# Antibody Fv design against a Streptomycetaceae STAS domain-containing protein

Target: MSMQWDFERHGEAGVLRLSGFLGERSAQRFQGAFDWALARCTGPVVIDMSALAGCSRDGEAAIAHAAGRLPAGRGPLLLCGPTAEVADLLHTCEALHLVRVVPDLATALAAGDGPA

Starting Fv, numbered sequentially along each chain: VH: QVQLQESGPGLVKPSETLSLTCTVSGGSTVPDILFWGWIRQPPGKGLEWIGSILYGVSTYYNPSLKSRVTISVDTSKNQFSLKMNSMTAADTAVYYCARLAVIEISENTWRYSTYFDYWGQGTLVTVSS VL: QSALTQPPSVSGAPGQRVAISCTGSSANIGDDYDVHWYQQLPRTAPKLLIYGNSNRPSGVPDRFSGSQSGTSASLVITGLQPEDEADYFCQSEEGGFTSVVFGTGTKVTVL

Predicted starting complex, target first:
Amino acid sequence: MSMQWDFERHGEAGVLRLSGFLGERSAQRFQGAFDWALARCTGPVVIDMSALAGCSRDGEAAIAHAAGRLPAGRGPLLLCGPTAEVADLLHTCEALHLVRVVPDLATALAAGDGPA
Amino acid sequence: QVQLQESGPGLVKPSETLSLTCTVSGGSTVPDILFWGWIRQPPGKGLEWIGSILYGVSTYYNPSLKSRVTISVDTSKNQFSLKMNSMTAADTAVYYCARLAVIEISENTWRYSTYFDYWGQGTLVTVSS
Amino acid sequence: QSALTQPPSVSGAPGQRVAISCTGSSANIGDDYDVHWYQQLPRTAPKLLIYGNSNRPSGVPDRFSGSQSGTSASLVITGLQPEDEADYFCQSEEGGFTSVVFGTGTKVTVL
């Protein structure tokens, strides 16, 4: 039920891997995890959603809020591996211009490794 | 090995502002990640978290104290500080500074869980007229 | 004002086993936040004893062990020694790791 996460550094990029459910009860947990990811790397931040079972509107809002807090020069917040259901939810997000959805982690790391 | 030392006045008059400094040695306060906290303990009582700072990212405060607490970092002096306004007798306590730590699962992989792995010796602050 | 509930005191004879409970809520321990433990010897600063529910830092004897289940955690001391007489505090988190909560503290007395 609860959202779980771990963090892995890939060069200057950081990968925050999520599992479980991202919603109202876990939104603050996500923001805390994002704060640590920002502090543990200097480059792009990738949210790996490939193990995330679900995401509510409150979860979407938490992602949008995090994307808005990303410092200038660290690029858009990279989201990889969402399920079709979660991807559809993200498509309706008003802050979608602050994120970049890609199919998998390898693509996200290549995008983050290029010119900012 | 990291060492932390609190410094500041031991006596504060009611309504005045407490200003404490924690000096860090034996480790680095210059890395790209600087995580520190302040905790207090009234005589004979339990521990109360005051606040934490993730330098360059955010500062978090105990909601009951937030309106009168400020935490800041001076990396050039390897120091971080606590300022607490409007002191009362209820604020008499031993004040500790401490380092926040995270759990390393494996090389380059961490489980984010915050705890205090190194503590200062504490400094007693008495609020009395 | 969230606090984790601990018994005010527990006691045991040397060599015995004591257990200290730490009861939280669905906002902290029950939301899968870890529990950490500190030992505070008289007139000294707290010292990390257990982190991440069950991990011992270097130098902490294996007679100290921690566990977590549901909304509660437990610290167990086996082979109780006179030097274990101290206050013990649990600690967890709320609000996405941005709010720290301490337990009420337990005095361990060695008889």
């Amino acid at each position: 039920m609860s959202m779980q996460w771990d963090f892995e550094r890939h060069g200057e990029a950081g990968v925050l891997r999520l599992s479980g459910f991202l919603g109202e009860r876990s939104a603050q947990r996500f923001q805390g995890a994002f704060d640590w990811a920002l502090a543990r790397c200097t480059g792009p931040v990738v949210i790996d959603m490939s193990a995330l079972a679900g995401c509510s509107r409150d979860g979407e809002a938490a992602i949008a809020h995090a994307a808005g807090r990303l410092p200038a020069g660290r690029g858009p917040l990279l989201l990889c591996g969402p399920t079709a259901e979660v991807a559809d939810l993200l498509h309706t997000c008003e802050a979608l211009h602050l994120v970049r959805v890609v199919p998998d982690l390898a693509t996200a790391l290549a995008a983050g490794d290029g010119p900012a | 090995q990291v060492q932390l030392q609190e410094s500041g006045p031991g006596l504060v008059k009611p309504s005045e502002t407490l200003s404490l400094t924690c000096t860090v040695s034996g480790g680095s306060t210059v890395p790209d990640i600087l995580f520190w906290g302040w905790i207090r303990q009234p005589p004979g009582k339990g521990l109360e978290w005051i606040g934490s700072i993730l330098y360059g990212v955010s500062t978090y405060y105990n909601p009951s104290l937030k309106s009168r607490v400020t935490i800041s970092v001076d990396t050039s002096k390897n120091q971080f500080s606590l300022k607490m306004n409007s002191m009362t007798a209820a604020d008499t306590a031993v004040y500790y500074c401490a380092r926040l730590a995270v759990i390393e699962i494996s090389e380059n992989t961490w489980r984010y869980s915050t705890y205090f792995d190194y503590w200062g010796q504490g400094t007693l602050v008495t609020v009395s007229s | 004002q969230s606090a984790l509930t601990q018994p005010p005191s527990v006691s045991g004879a040397p060599g015995q086993r004591v257990a200290i409970s730490c009861t939280g809520s669905s906002a902290n321990i029950g939301d899968d936040y870890d529990v950490h433990w500190y030992q505070q010897l008289p007139r000294t600063a707290p010292k990390l004893l257990i982190y991440g529910n069950s991990n011992r830092p270097s130098g902490v004897p294996d007679r100290f062990s921690g566990s977590q289940s549901g909304t509660s955690a437990s610290l167990v001391i086996t082979g109780l020694q006179p030097e274990d007489e101290a206050d013990y505090f649990c600690q967890s988190e709320e609000g996405g790791f941005t709010s720290v909560v301490f337990g009420t503290g337990t005095k361990v007395t060695v008889l």

All structures and binding effects described here are computed, not measured.

## CDR-H3 and the neighbouring loops

The first candidate combines heavy-chain D32E/R111L with light-chain G95S. D32 has no steady target contact, while R111 only grazes target W5 and G95 grazes target Q28. Versus the running best, the starting Fv, it is predicted to bind worse. No reliable bound arrangement emerges, and such faint original contacts do not explain why.

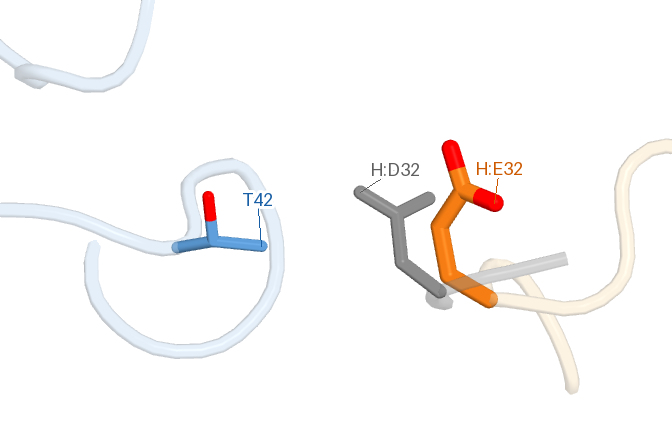
Heavy-chain D32E near target T42, with the variant laid onto the earlier pose (old side chain gray, new orange, target blue). Throughout, dashed lines are the polar contacts of just the one model drawn; some don't hold up in repeat predictions, and the text doesn't count them.

Next comes heavy-chain V102F/W110Y with light-chain G96N. V102 rests against target W36, and G96 brushes target R29. W110 hydrogen-bonds to target F7, backbone to backbone, and lies against F7, R9 and R40. From what the model says, this set likely diminishes binding. The complex becomes uncertain, and no replacement can be singled out.

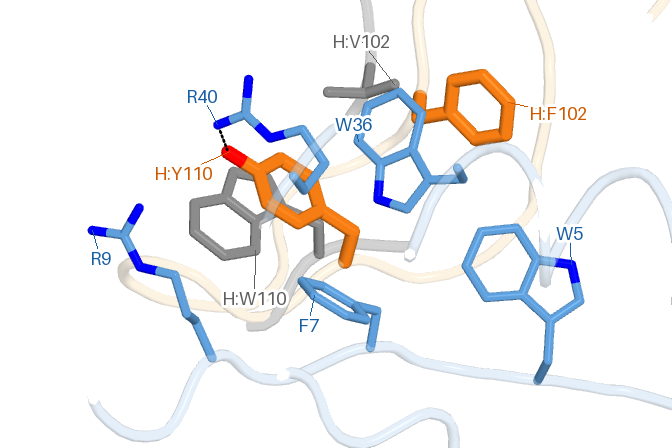
Heavy-chain W110Y and V102F with target W5, F7, R9, W36 and R40.

Heavy-chain W110Y is then tried alone, at the same contact with target F7, R9 and R40. We'd expect binding on par with the running best's, so the starting Fv stays. Tyrosine loses the packing but keeps the backbone bond to F7, which may matter more than ring size. The previous decline therefore probably involves V102F or G96N.

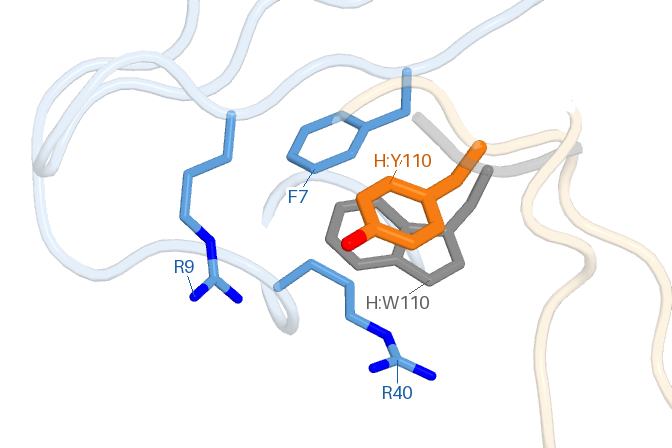
Heavy-chain W110Y with target F7, R9 and R40.

Another candidate pairs heavy-chain N108D/Y112S with light-chain D32N. N108 shares a backbone hydrogen bond with target R9, Y112 leans on target W5, and light-chain D32 barely reaches target S2 and Q4. In silico, affinity improves, and this becomes the running best. D108 keeps the backbone bond and adds packing and a salt bridge with R9. S112 still touches W5, N32 settles against Q4, and heavy-chain Y60 gains packing on target D35. A closer fit along the target's strand may be responsible, but the three replacements share the credit.

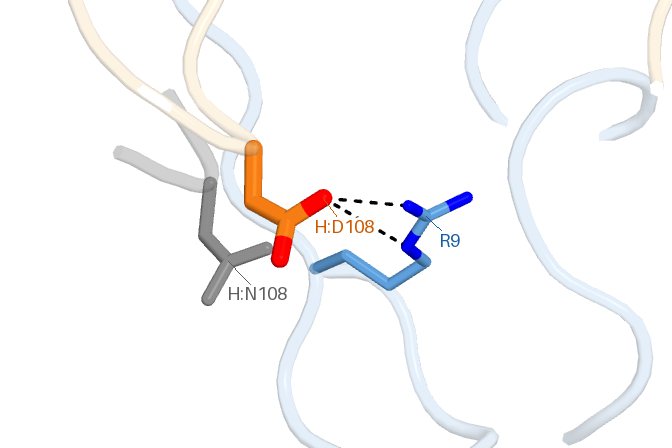
Heavy-chain N108D beside target R9.

## Contacts along the helices and strand

Light-chain Y33W replaces a CDR-L1 tyrosine that lies against target R29 and hydrogen-bonds to it. Predicted affinity is lower than the running best's. Tryptophan keeps the packing but not the bond, so the missing hydroxyl or the larger ring may be the cost.

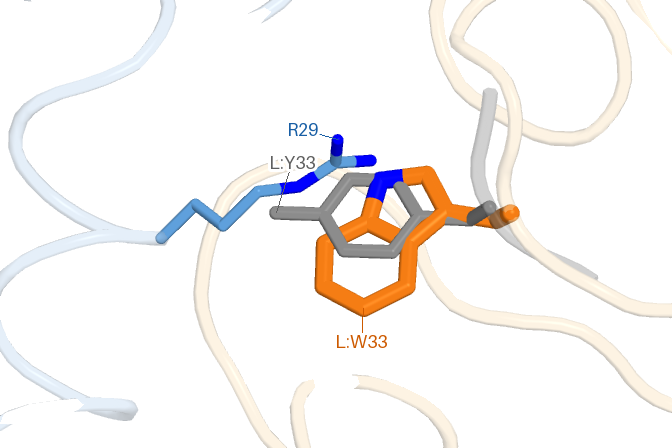
Light-chain Y33W beside target R29.

Heavy-chain S112T adds a methyl group to the serine touching target W5. The computed call on binding is strongly unfavorable, and the model cannot place the Fv with confidence. Size alone is an unlikely cause, since tyrosine fitted here earlier. Threonine's branch next to the backbone may instead disturb the loop.

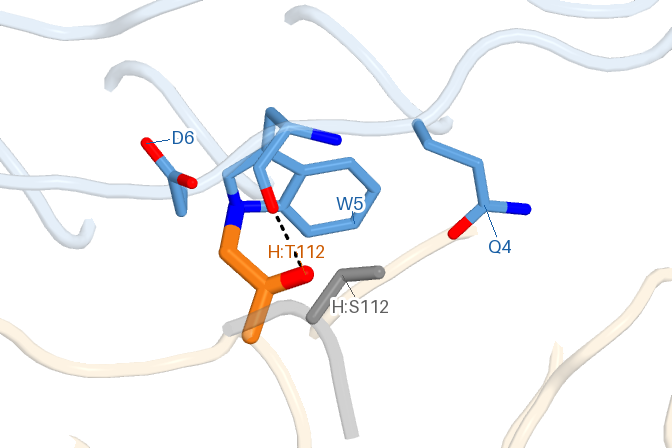
Heavy-chain S112T with target Q4, W5 and D6.

Heavy-chain D32N/Y60F is combined with light-chain F97Y. D32 skims target R40, Y60 packs against and hydrogen-bonds to target D35, and F97 covers target G32 and W36. Versus the running best, this candidate is predicted to bind far worse. It has no dependable pose. Y60F removes a hydrogen-bonding hydroxyl and F97Y adds one at a nonpolar contact, so either could contribute, and D32N is not ruled out.

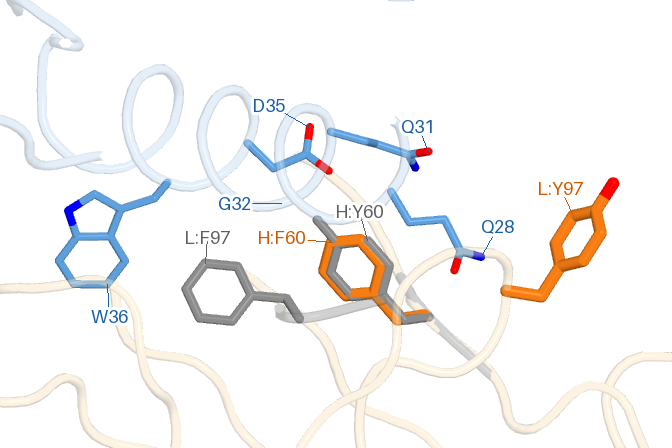
Light-chain F97Y and heavy-chain Y60F, laid onto the earlier pose, with target Q28, Q31, G32, D35 and W36.

Heavy-chain Y60H changes only the CDR-H2 tyrosine bonded to target D35. From what the model says, it likely diminishes binding sharply. Again the pose is unresolved. Histidine can donate a hydrogen bond, but it is shorter and probably cannot reach the carboxylate as tyrosine does.

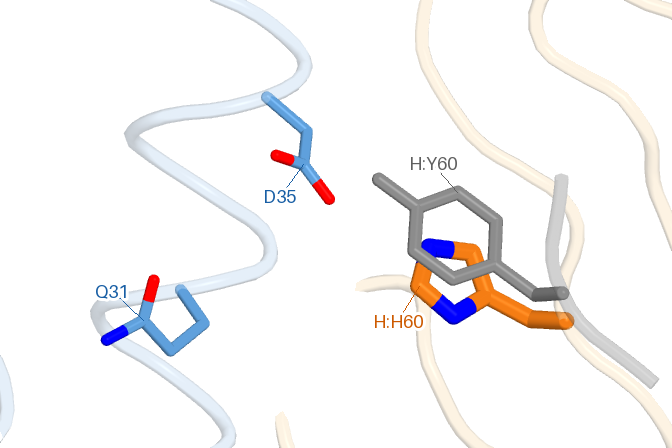
Heavy-chain Y60H with target Q31 and D35.

Heavy-chain D108N restores the starting residue where aspartate forms a salt bridge with target R9. We'd expect binding much stronger than the running best's, and the replacement is carried forward. Asparagine keeps the backbone bond and packing, and trades the salt bridge for a hydrogen bond. In the heavy chain, L54 gains contact with target W36, T109 with E8 and W110 with R9, while Y60 loses its packing on D35.

A neutral residue may seat the loop better, perhaps because the target's acidic E8 is nearby. The earlier three-replacement gain thus seems to come from heavy-chain Y112S, light-chain D32N or both.

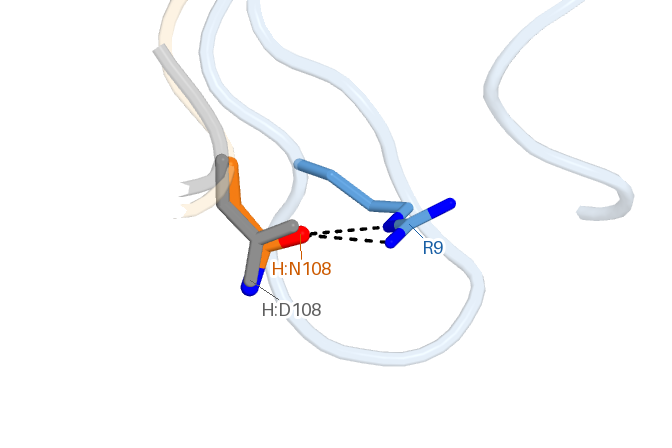
Heavy-chain D108N beside target R9.

## The light-chain aromatics

Light-chain F97Y is now tested alone, where the CDR-L3 phenylalanine nestles against target W5, G32 and W36. In silico, affinity declines steeply relative to the running best. Tyrosine holds no steady contact, and heavy-chain L54 and T109 lose target W36 and E8, respectively. This largely nonpolar patch seems unable to accommodate a hydroxyl.

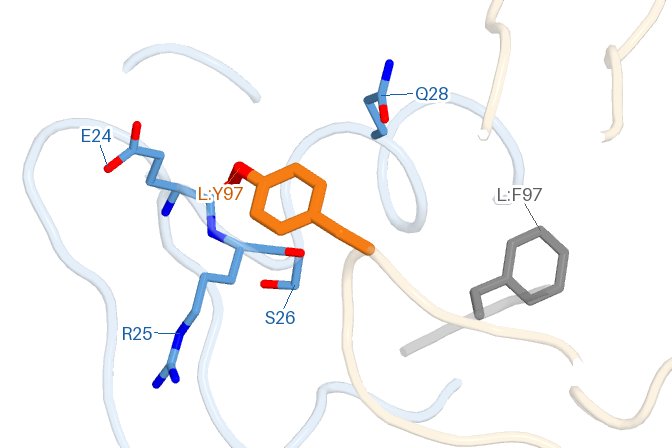
Light-chain F97Y, with the old binder laid onto the new pose, near target E24, R25, S26 and Q28.

Light-chain Y33W returns on the current running best, in which Y33 packs against target R29 without a hydrogen bond. Modelled affinity is far lower. Tryptophan still meets R29, but heavy-chain L54 and V57 leave target A39, and T109 leaves E8. A lost hydrogen bond cannot explain both Y33W results, so the bulkier ring more plausibly shifts the whole Fv.

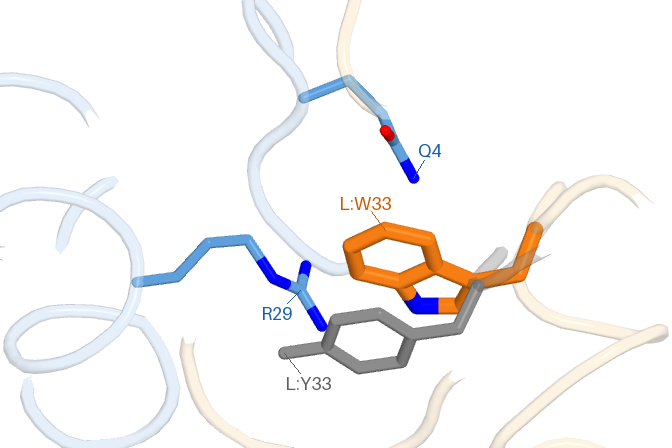
Light-chain Y33W with target Q4 and R29.

## The heavy-chain loops

Heavy-chain S113G removes a CDR-H3 side chain that has no steady target contact. The computed call on binding is favorable, and this becomes the running best. Glycine makes no steady contact either, and heavy-chain N108 loses its side-chain hydrogen bond to target R9. The contacts do not explain the gain, though added backbone freedom might help the loop settle.

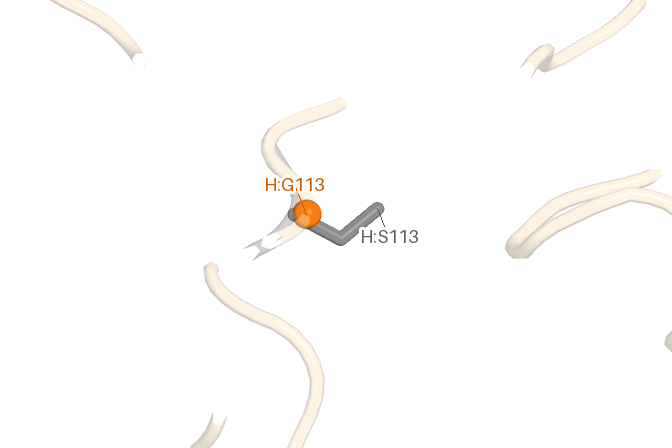
Heavy-chain S113G, with no target residue close enough to be drawn.

Heavy-chain S58A/Y60H/N108G spans two loops. S58 grazes target D35, Y60 hydrogen-bonds to it, and N108 meets target R9 through packing and a backbone bond. Versus the running best, the candidate is predicted to bind far worse. A58 and H60 only brush D35, and G108 retains just the backbone bond. Heavy-chain I33 gains target A39, and F35 takes over from L54 at target W36. Y60H is a likely contributor given its earlier result, although the other replacements may add to the loss.

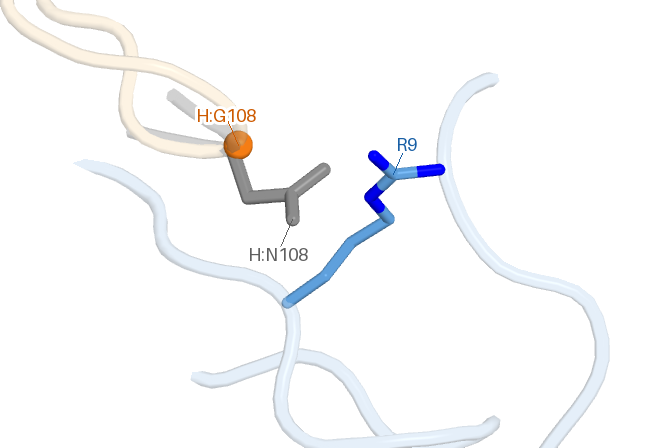
Heavy-chain N108G beside target R9.

Heavy-chain L54Y replaces a CDR-H2 leucine fitted against target D35, W36 and A39. From what the model says, it likely weakens binding greatly. Tyrosine keeps only D35. Heavy-chain T109 loses target E8, and light-chain D31 loses its salt bridge with target R29. New heavy-chain contacts, F35 on W36 and an N108 hydrogen bond to R9, do not compensate. The long ring probably fits this helix surface less well than leucine.

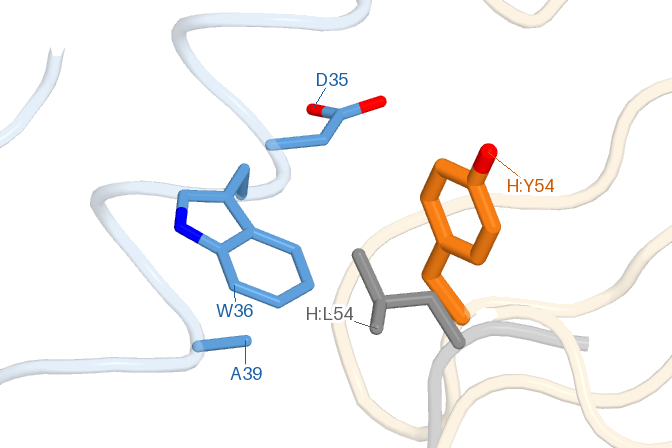
Heavy-chain L54Y with target D35, W36 and A39.

Heavy-chain R111I/S112G is joined with light-chain G95N. R111 lies against target D6 and S112 against W5, while G95 skims target Q28 and R29. We'd expect binding weaker than the running best's. Yet I111 keeps D6, G112 forms a backbone bond with W5, and N95 packs against Q28. Heavy-chain I33 also reaches target A39, and N108 regains its side-chain bond to R9. These contacts do not account for the decline, though losing a positive charge beside D6 may play a part.

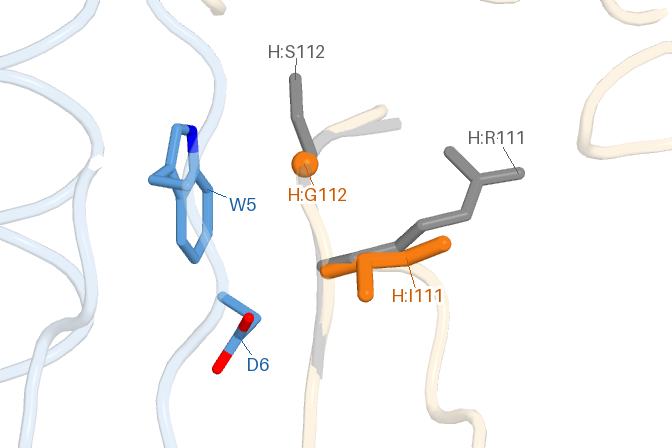
Heavy-chain R111I and S112G with target W5 and D6.

## The interface as a whole

The overall best carries heavy-chain Y112S/S113G and light-chain D32N. It has a confidently modelled interface and is predicted to bind far better than the starting Fv.

Final Fv: VH: QVQLQESGPGLVKPSETLSLTCTVSGGSTVPDILFWGWIRQPPGKGLEWIGSILYGVSTYYNPSLKSRVTISVDTSKNQFSLKMNSMTAADTAVYYCARLAVIEISENTWRSGTYFDYWGQGTLVTVSS VL: QSALTQPPSVSGAPGQRVAISCTGSSANIGDNYDVHWYQQLPRTAPKLLIYGNSNRPSGVPDRFSGSQSGTSASLVITGLQPEDEADYFCQSEEGGFTSVVFGTGTKVTVL

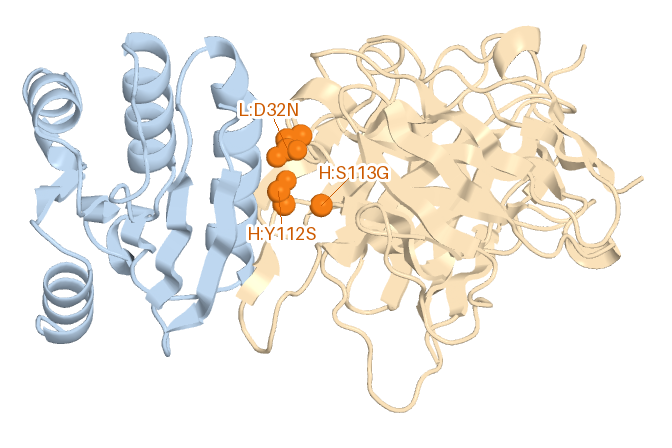
The final complex, with the target pale blue, the binder pale orange and side chains that differ from the start as orange spheres.

Along the target's strand, the predictions favor heavy-chain CDR-H3 making backbone bonds from N108 to R9 and from W110 to F7, with T109, R111 and S112 against E8, D6 and W5. They prefer neutral asparagine at 108, serine over threonine at 112, and glycine at 113. Position 110 tolerates tyrosine in the starting Fv. Light-chain N32 meets target Q4, though its own contribution is not isolated.

On the helical face, they favor compact nonpolar heavy-chain residues: L54 and V57 around target D35 to A39, and V102 at W36. Heavy-chain Y60 supplies a hydroxyl to D35. In the light chain, F97 gives target G32 and W36 a nonpolar ring, Y33 and acidic D31 hold R29, and T98 hydrogen-bonds to Q28.

The predictions argue against larger rings at heavy-chain 54 or light-chain 33, a hydroxyl at light-chain 97, histidine at heavy-chain 60, and aspartate at heavy-chain 108, even though it forms a salt bridge.